The binder covered a patch of the Vibrio sulfurtransferase TusB where helices meet the edge of a sheet. The middle of this surface is largely hydrophobic, with a cluster of acidic side chains on one side and, on the other, a loop and strand whose backbone is open to hydrogen bonding.

Target sequence: MLHIVKDTAKLALAQRYCLAEDSIILVEEAVYMSNPSAGSFLLLDDLNRVYVLLEDLCARGVQDLCSVQITKVDFSGLVELTTNHEKSITW

Starting minibinder, 83 residues: SMPKLRNKKKALIIIAESFMRRAKELMKKDPKREKEYKELYNEAKKLLKKIEEAPDENEILDKLFEELMKLKKVVEKFIKALQ

Computed backbone of the complex, before any changes:
């Protein structure tokens, strides 16, 4: 399942529903969580399954602050991620 | 599959909504070009409606994605102009 996280307040709940094959993509305001210096970064329990939308990072000027452990994807990569999963939840 | 096409439509909705929010942010940061940013917002909103009303067919969704990518170039042009 793909977990599309828009709201940082929903990340903890999204992670509770994650199975081993699940992915998380951070979009909109949630992209700030990709920065290791952000307090909310510590809420991410497994960085290997986490993606972040590059265009949302760039719009906020924080693309260079993203953890190297988090995979950046552009809009094409976002569409591809959605086709790699049978189900998705938007948080 | 149909579930994967629904997920793809969700991605296109996210992209269209991202452009609408950026247009709003640009209006706040650069009120001198408010008219241009409002036009961008309205174009993104029209595309959002098209996406929401589109059948779950891959060829149609791919065409809508290409329309979104044309609008992306307009958004990037405005963002670059403020740097």
């Amino acid at each position: 399942m793909l977990h599309i996280v828009k709201d940082t307040a929903k990340l903890a709940l999204a992670q509770r529903y994650c199975l081993a094959e699940d992915s998380i993509i951070l979009v909109e305001e949630a992209v700030y969580m990709s920065n290791p210096s952000a307090g909310s970064f510590l809420l991410l329990d497994d960085l290997n399954r986490v993606y972040v939308l590059l265009e949302d990072l760039c719009a906020r000027g924080v693309q260079d602050l993203c953890s190297v452990q988090i995979t950046k994807v552009d809009f094409s990569g976002l569409v591809e991620l959605t086709t790699n999963h049978e189900k998705s939840i938007t948080w | 599959s149909m579930p994967k096409l629904r997920n793809k439509k969700k991605a296109l909705i996210i992209i269209a909504e991202s452009f609408m929010r950026r247009a709003k942010e640009l209006m706040k940061k650069d009120p001198k070009r408010e008219k241009e940013y409002k036009e961008l917002y309205n174009e993104a909103k029209k595309l959002l409606k098209k996406i929401e009303e589109a059948p779950d067919e891959n060829e149609i969704l791919d065409k809508l994605f290409e329309e979104l990518m044309k609008l992306k170039k307009v958004v990037e042009k405005f963002i670059k102009a403020l740097q």

The binder's helix 1 made most of the contacts, and helix 3 added packing around target F75. Each design below was built on the best one so far, which I call the working design. All structures were modeled, and every binding outcome is a prediction from those models rather than a measurement.

## Design 1: K8R

Binder K8, in helix 1, rested against target V79 and T83, and was changed to arginine. The predicted effect on binding was unfavorable. The variant could not be placed reliably on the target, so there were no new contacts to interpret. Since the charge was unchanged, the shape of the guanidinium group may have been the problem. K8 was kept.

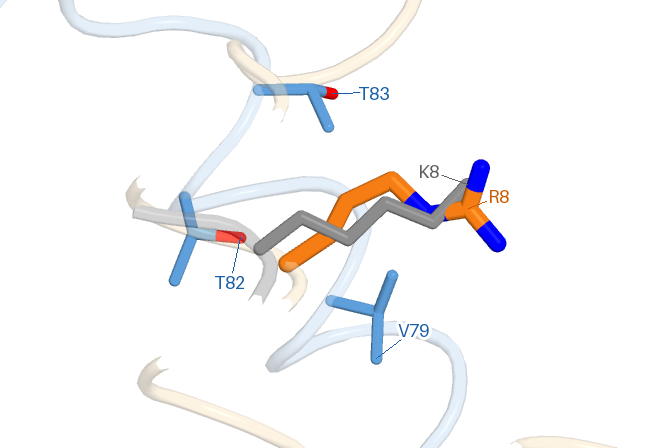
K8R laid onto the earlier pose, with the old side chain in gray, the new one in orange, and target V79, T82 and T83 in blue. Only one of the repeated predictions is pictured each time, with dashes for its possible hydrogen bonds; the discussion ignores those that don't recur across predictions.

## Design 2: N58E

Binder N58, in helix 3, had no consistent contact with the target. Compared with the working design, the N58E variant was predicted to bind tighter, and it became the new working design.

The glutamate had no consistent partner either. Elsewhere, binder K10 gained packing against target I4, binder R21 came near the like-charged target R60, and binder K72 lost its packing against target E55. These changes did not clearly explain the gain.

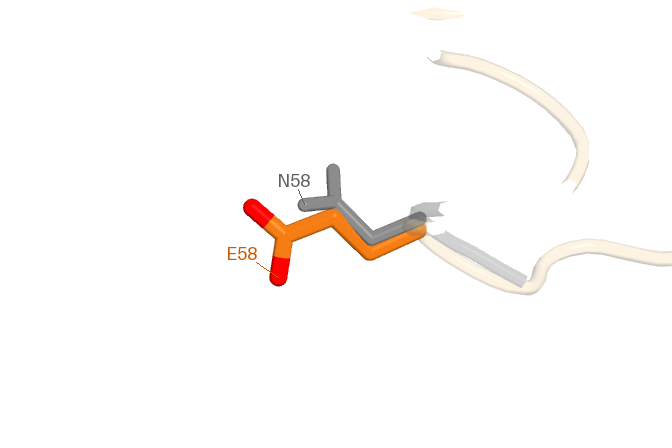
N58E, with no target residue close enough to be drawn.

## Design 3: N7H and K8S

Binder N7 lay against target T82 and hydrogen-bonded to S88 and the backbone of T82 and H85, while binder K8 touched target V79 and T83. With histidine at 7 and serine at 8, predicted binding went down sharply. No dependable binding mode emerged, and both substitutions were dropped. The pair may have disturbed the hydrogen bonds and the adjacent packing together, but neither substitution could be blamed alone.

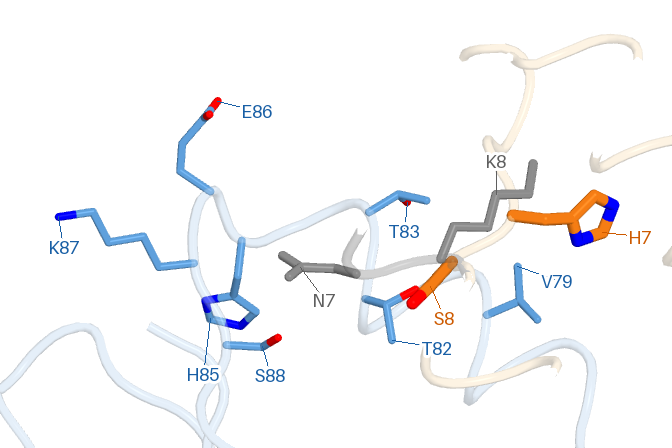
N7H and K8S laid onto the earlier pose, near target V79, T82, T83, H85 and S88.

## Design 4: K10T

Binder K10 reached from helix 1 to touch target I4 and hydrogen-bond with S88, including its backbone. The computed effect of threonine here was unfavorable, so lysine stayed. T10 only grazed target I4 and T90, and the bonds to S88 were gone. A short, branched side chain probably could not span the gap to that strand.

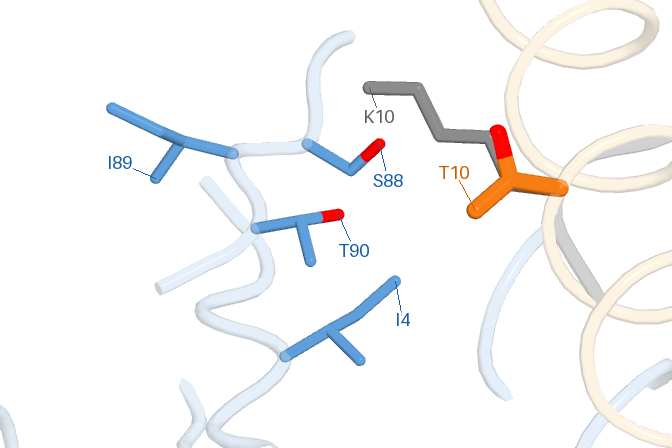
K10T beside target I4, S88, I89 and T90.

## Design 5: F65I

Binder F65, in helix 3, lay over target S76 and V79. Against the working design, the F65I variant was predicted to bind more weakly and was set aside.

I65 made only glancing contact with target V79. Binder S18 picked up target F75, but binder M69 lost it, and the salt bridge from binder K72 to target E55 disappeared. The smaller side chain seemed to cover this target helix less well than the ring had.

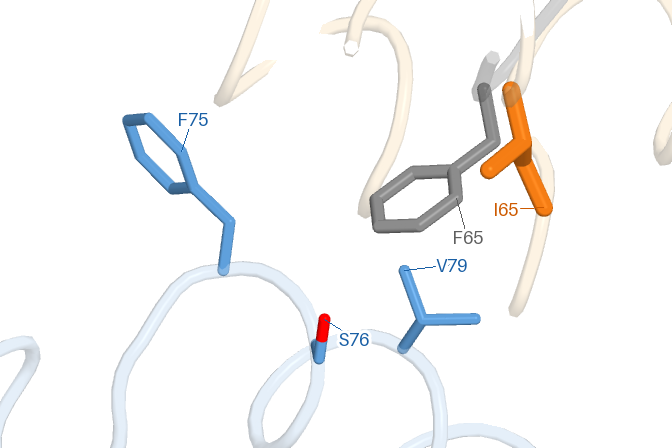
F65I beside target F75, S76 and V79.

## Design 6: I15W

Binder I15, in helix 1, sat against target F75. When it became tryptophan, predicted binding fell steeply, and the model gave no trustworthy arrangement of the complex. An indole was probably too bulky for this central position, where the two proteins already met closely. Isoleucine was retained.

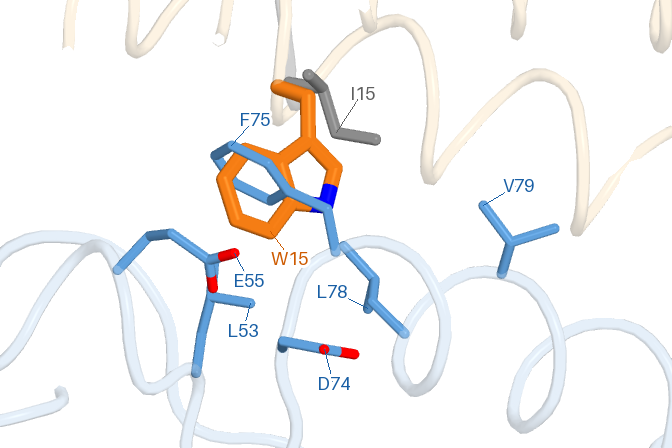
I15W laid onto the earlier pose, among target L53, E55, D74, F75, L78 and V79.

## Design 7: K10R

Binder K10, with its contact to target I4 and its hydrogen bonds to S88, was next changed to arginine. The predicted effect was strongly unfavorable, and lysine again stayed.

R10 kept the bonds to target S88 but no longer leaned on I4, while binder N7 gained contact with target K87. Those differences hardly accounted for so large a loss. Together with K10T, the result suggested that the site suited lysine's particular length and slimness, since charge and hydrogen bonding were not enough.

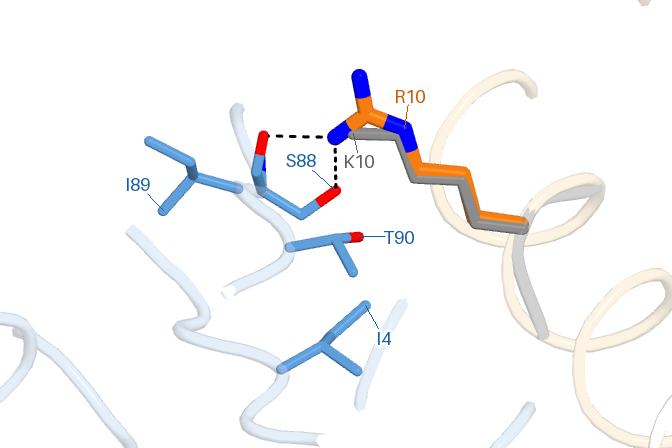
K10R beside target I4, S88, I89 and T90.

## Design 8: F65L

Leucine replaced binder F65, the ring over target S76 and V79. This variant was expected to bind more weakly than the working design and was not kept.

L65 held on to target V79 but not S76. Binder S18 gained contact with target F75 and binder R21 formed a salt bridge with target D56, evidently without making up the difference. Both aliphatic replacements had lost S76, which pointed to the breadth of the ring as the useful feature.

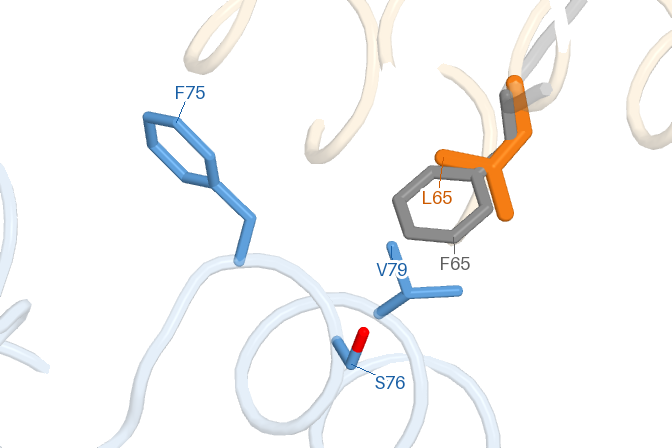
F65L beside target F75, S76 and V79.

## Design 9: N7R

Binder N7 touched target T82 and hydrogen-bonded to S88 and the backbone of T82 and H85. With arginine in its place, predicted binding went up greatly, and N7R joined the working design.

The binder shifted on the target. R7 hydrogen-bonded to the backbone of target T83 and H85 and lay along T83, H85 and E86. Binder A11 gained contact with target T82, and binder R21 with target K6, while binder R22 moved near target R60. Binder S1 lost its bond to target E86, and binder K4 stopped touching target H85 and E86. A longer hydrogen-bond donor plausibly reached the carbonyls at the end of the target helix while letting helix 1 settle better.

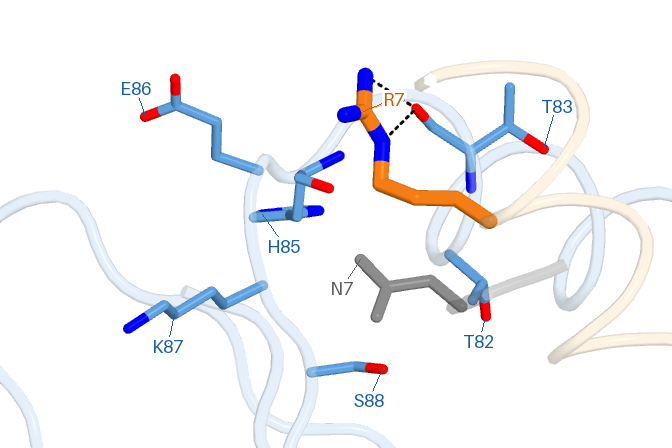
N7R beside target T82, T83, H85, E86, K87 and S88.

## Design 10: K4Q

Binder K4, early in helix 1, now rested only on target T83. The computed effect of changing it to glutamine was strongly unfavorable, so K4 remained.

Q4 just brushed the target's own K10 and L13, away from the original patch, which suggested a different placement of the binder. Binder R21 also lost contact with target K6. Lysine's charge may have helped orient this end of the helix, though its modest packing did not explain the size of the loss.

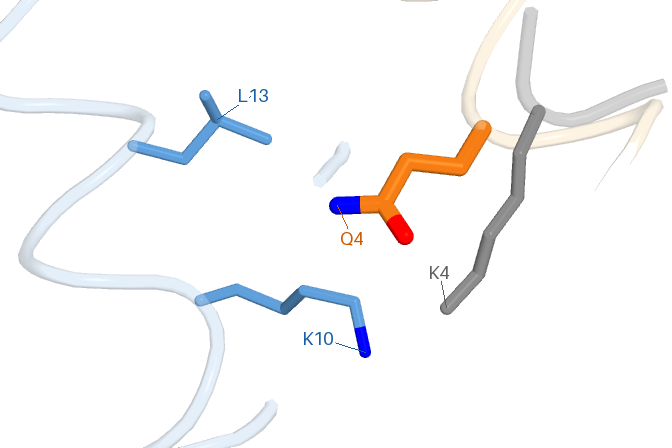
K4Q, with the old binder laid onto the new pose, near target K10 and L13.

## Design 11: I14F and S18H

Two binder residues a turn apart in helix 1 were enlarged, I14 to phenylalanine and S18 to histidine. I14 had been skimming target I4 and T90, and S18 skimming target E28 and F75. The double variant was predicted to bind tighter than the working design, and both substitutions were carried forward.

F14 nestled against target I4, V27 and L78, a hydrophobic group well suited to a phenyl ring. H18 contacted target E28, D56 and F75 and hydrogen-bonded to D56, and binder R21 gained packing against target E28. Both rings appeared to fill underused space, but their contributions could not be separated.

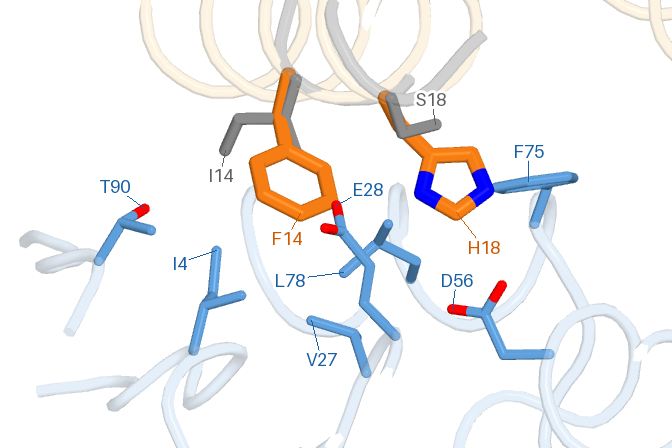
I14F and S18H among target I4, V27, E28, D56, F75, L78 and T90.

## Design 12: R7G

Binder R7 bonded to the backbone of target T83 and H85 and lay against H85 and E86. When it was cut back to glycine, predicted binding went down, so arginine stayed. G7 managed only a backbone hydrogen bond to target T82, and binder K10 lost a bond to target S88. Losing the reach to the loop was the likely cost, and glycine may also have loosened the helix.

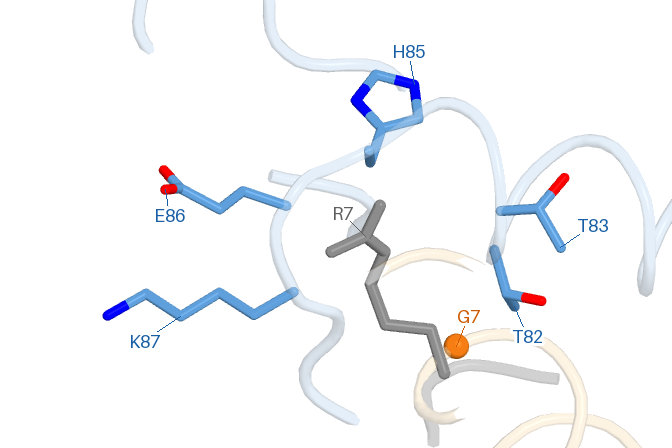
R7G beside target T82, T83, H85, E86 and K87.

## Design 13: R7T and F14L

Threonine replaced binder R7, which engaged target T83, H85 and E86, and leucine replaced binder F14, which sat on target I4, V27 and L78. The predicted effect was strongly unfavorable, with no convincing docked structure, and neither was kept. Shortening both side chains may have weakened a polar and a hydrophobic anchor at once, although neither substitution was tested alone.

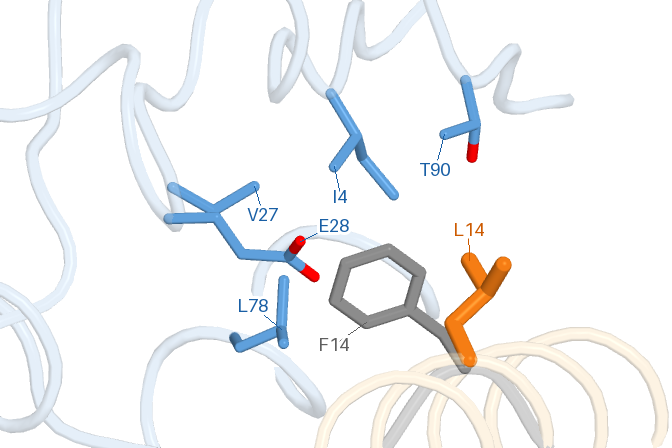
F14L laid onto the earlier pose, near target I4, V27, E28, L78 and T90.

## Design 14: K8Y

Binder K8, by now touching only target V79, was changed to tyrosine. The variant and the working design were predicted to bind about equally, so lysine stayed. Y8 reached both target V79 and T83, with no evident benefit. In this background the position apparently needed no positive charge and had room for a ring, so bulk alone was a poor explanation for the earlier K8R result.

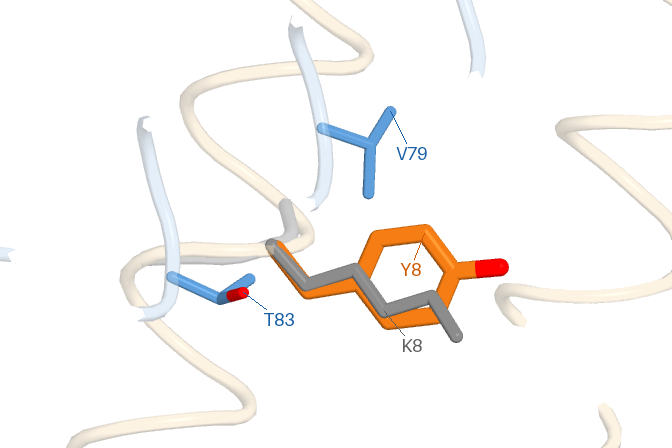
K8Y beside target V79 and T83.

## Design 15: F19L

Binder F19 was one of several side chains against target F75. With leucine there, predicted binding stayed about where it was, and the substitution was not adopted. L19 had no lasting target contact, while binder Q83 gained a hydrogen bond to the backbone of target A59. Either the ring had contributed little or the new bond offset its loss.

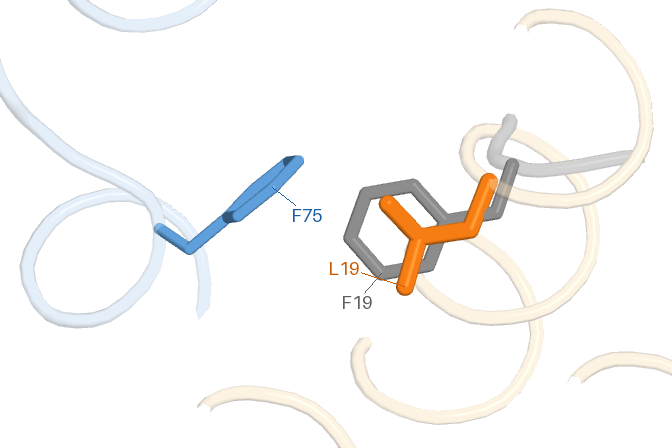
F19L near target F75.

## Design 16: H18Y

Binder H18 contacted target E28, D56 and F75 and hydrogen-bonded to D56. The computed effect of tyrosine here was essentially neutral, and histidine remained.

Y18 preserved those interactions and added target L53, while binder I15 gained target L78. In exchange, binder F14 lost target V27, binder R21 lost its packing on target E28, and binder R22 lost its salt bridge to target D56. Either polar ring seemed to fit, with the larger one trading some neighboring contacts for others.

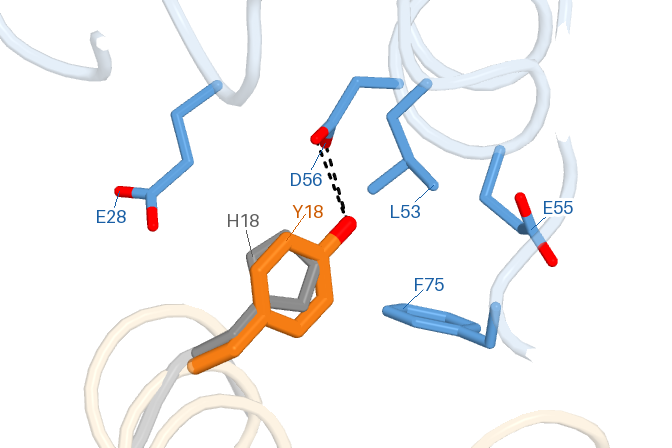
H18Y among target E28, L53, E55, D56 and F75.

## Design 17: E25R

Binder E25 sat near the like-charged target E28 and E29, and arginine reversed its charge. The variant was predicted to bind about as well as the working design and was not carried forward. R25 ended up near target R60 and formed no salt bridge. On this mixed-charge rim, the substitution probably exchanged one repulsion for another.

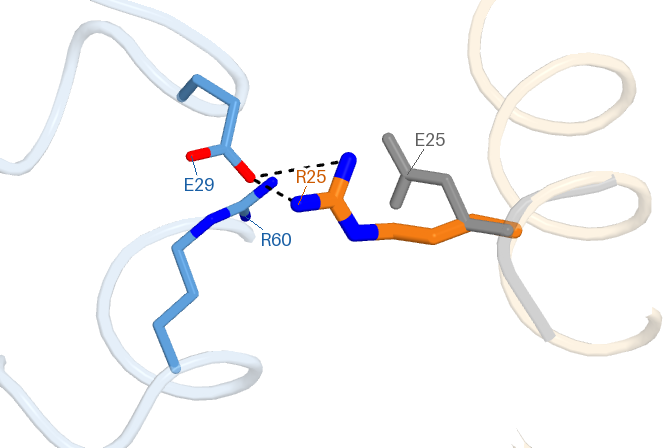
E25R near target E29 and R60.

## Design 18: A11Y

Binder A11 tucked its methyl group against target V79 and T82. When it became tyrosine, predicted binding dropped sharply, and no reliable placement of the binder was found. Alanine likely allowed a close approach between the helices that a large ring would block. A11 was kept.

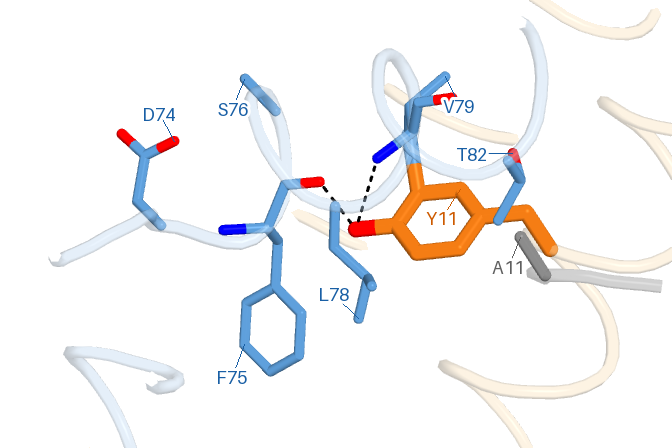
A11Y laid onto the earlier pose, among target D74, F75, S76, L78, V79 and T82.

## Design 19: R7Q

Glutamine replaced binder R7, which bonded to the backbone of target T83 and H85 and touched H85 and E86. The predicted effect was roughly nil, so arginine stayed.

Q7 hydrogen-bonded to the backbone of target T82 and H85 and lay against T82, E86 and K87. Binder F14 gained target T90 and binder I15 gained target L78, while binder K10 lost a bond to target S88. Because a neutral residue matched arginine, reach and hydrogen bonding probably mattered more here than charge.

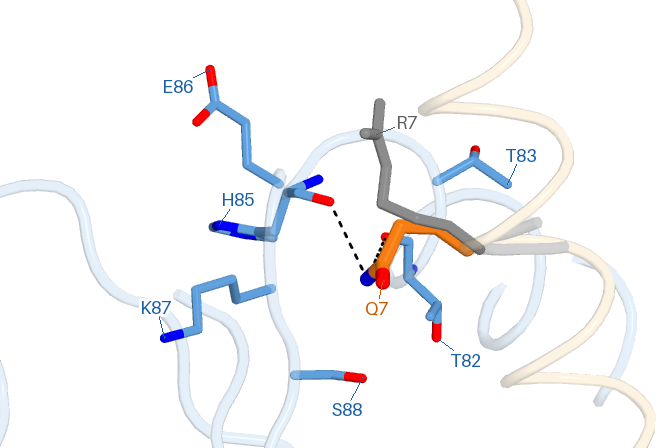
R7Q beside target T82, T83, H85, E86, K87 and S88.

## The resulting binder and what the target favored

The best design overall was design 11, which carried N7R, I14F, S18H and N58E. It was predicted to bind far better than the starting minibinder, and its interface was modeled with confidence.

Final sequence: SMPKLRRKKKALIFIAEHFMRRAKELMKKDPKREKEYKELYNEAKKLLKKIEEAPDEEEILDKLFEELMKLKKVVEKFIKALQ

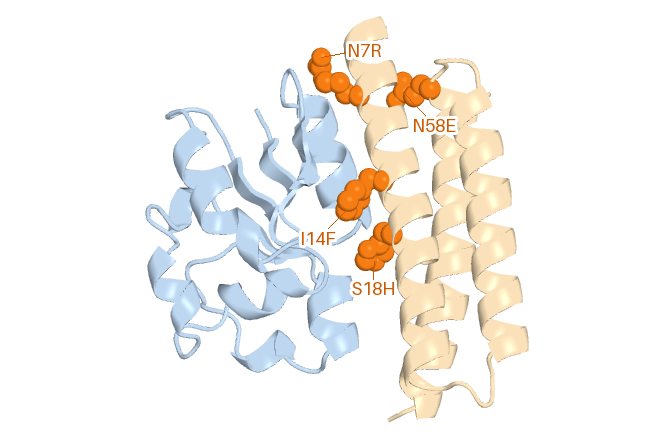
The whole final complex, with the target in pale blue, the binder in pale orange, and the side chains that differ from the start as orange spheres.

Along the target's loop and strand, the predictions favored long hydrogen-bond donors on helix 1. That meant arginine or glutamine at binder position 7, reaching the backbone around target H85, and lysine at position 10, reaching target S88. They also favored keeping binder K4 beside target T83.

In the hydrophobic center, they favored matching side-chain size to the available room: alanine at binder position 11 against target V79 and T82, isoleucine at 15 against target F75, and phenylalanine at 65 over target S76 and V79. Phenylalanine at 14 and histidine at 18 helped as a pair, the first facing target I4, V27 and L78 and the second bonding to target D56, a job tyrosine did about as well. Glutamate at binder position 58 was preferred for no clear structural reason, while K8Y, F19L and E25R made little difference.

The predictions argued most strongly against large aromatic rings at binder positions 11 and 15, glutamine at 4 and arginine at 10, along with the pairs N7H with K8S and R7T with F14L. They also disfavored glycine at 7, arginine at 8, threonine at 10 and smaller aliphatic residues at 65. On this surface, even swapping lysine for arginine lowered predicted binding at both positions where it was tried.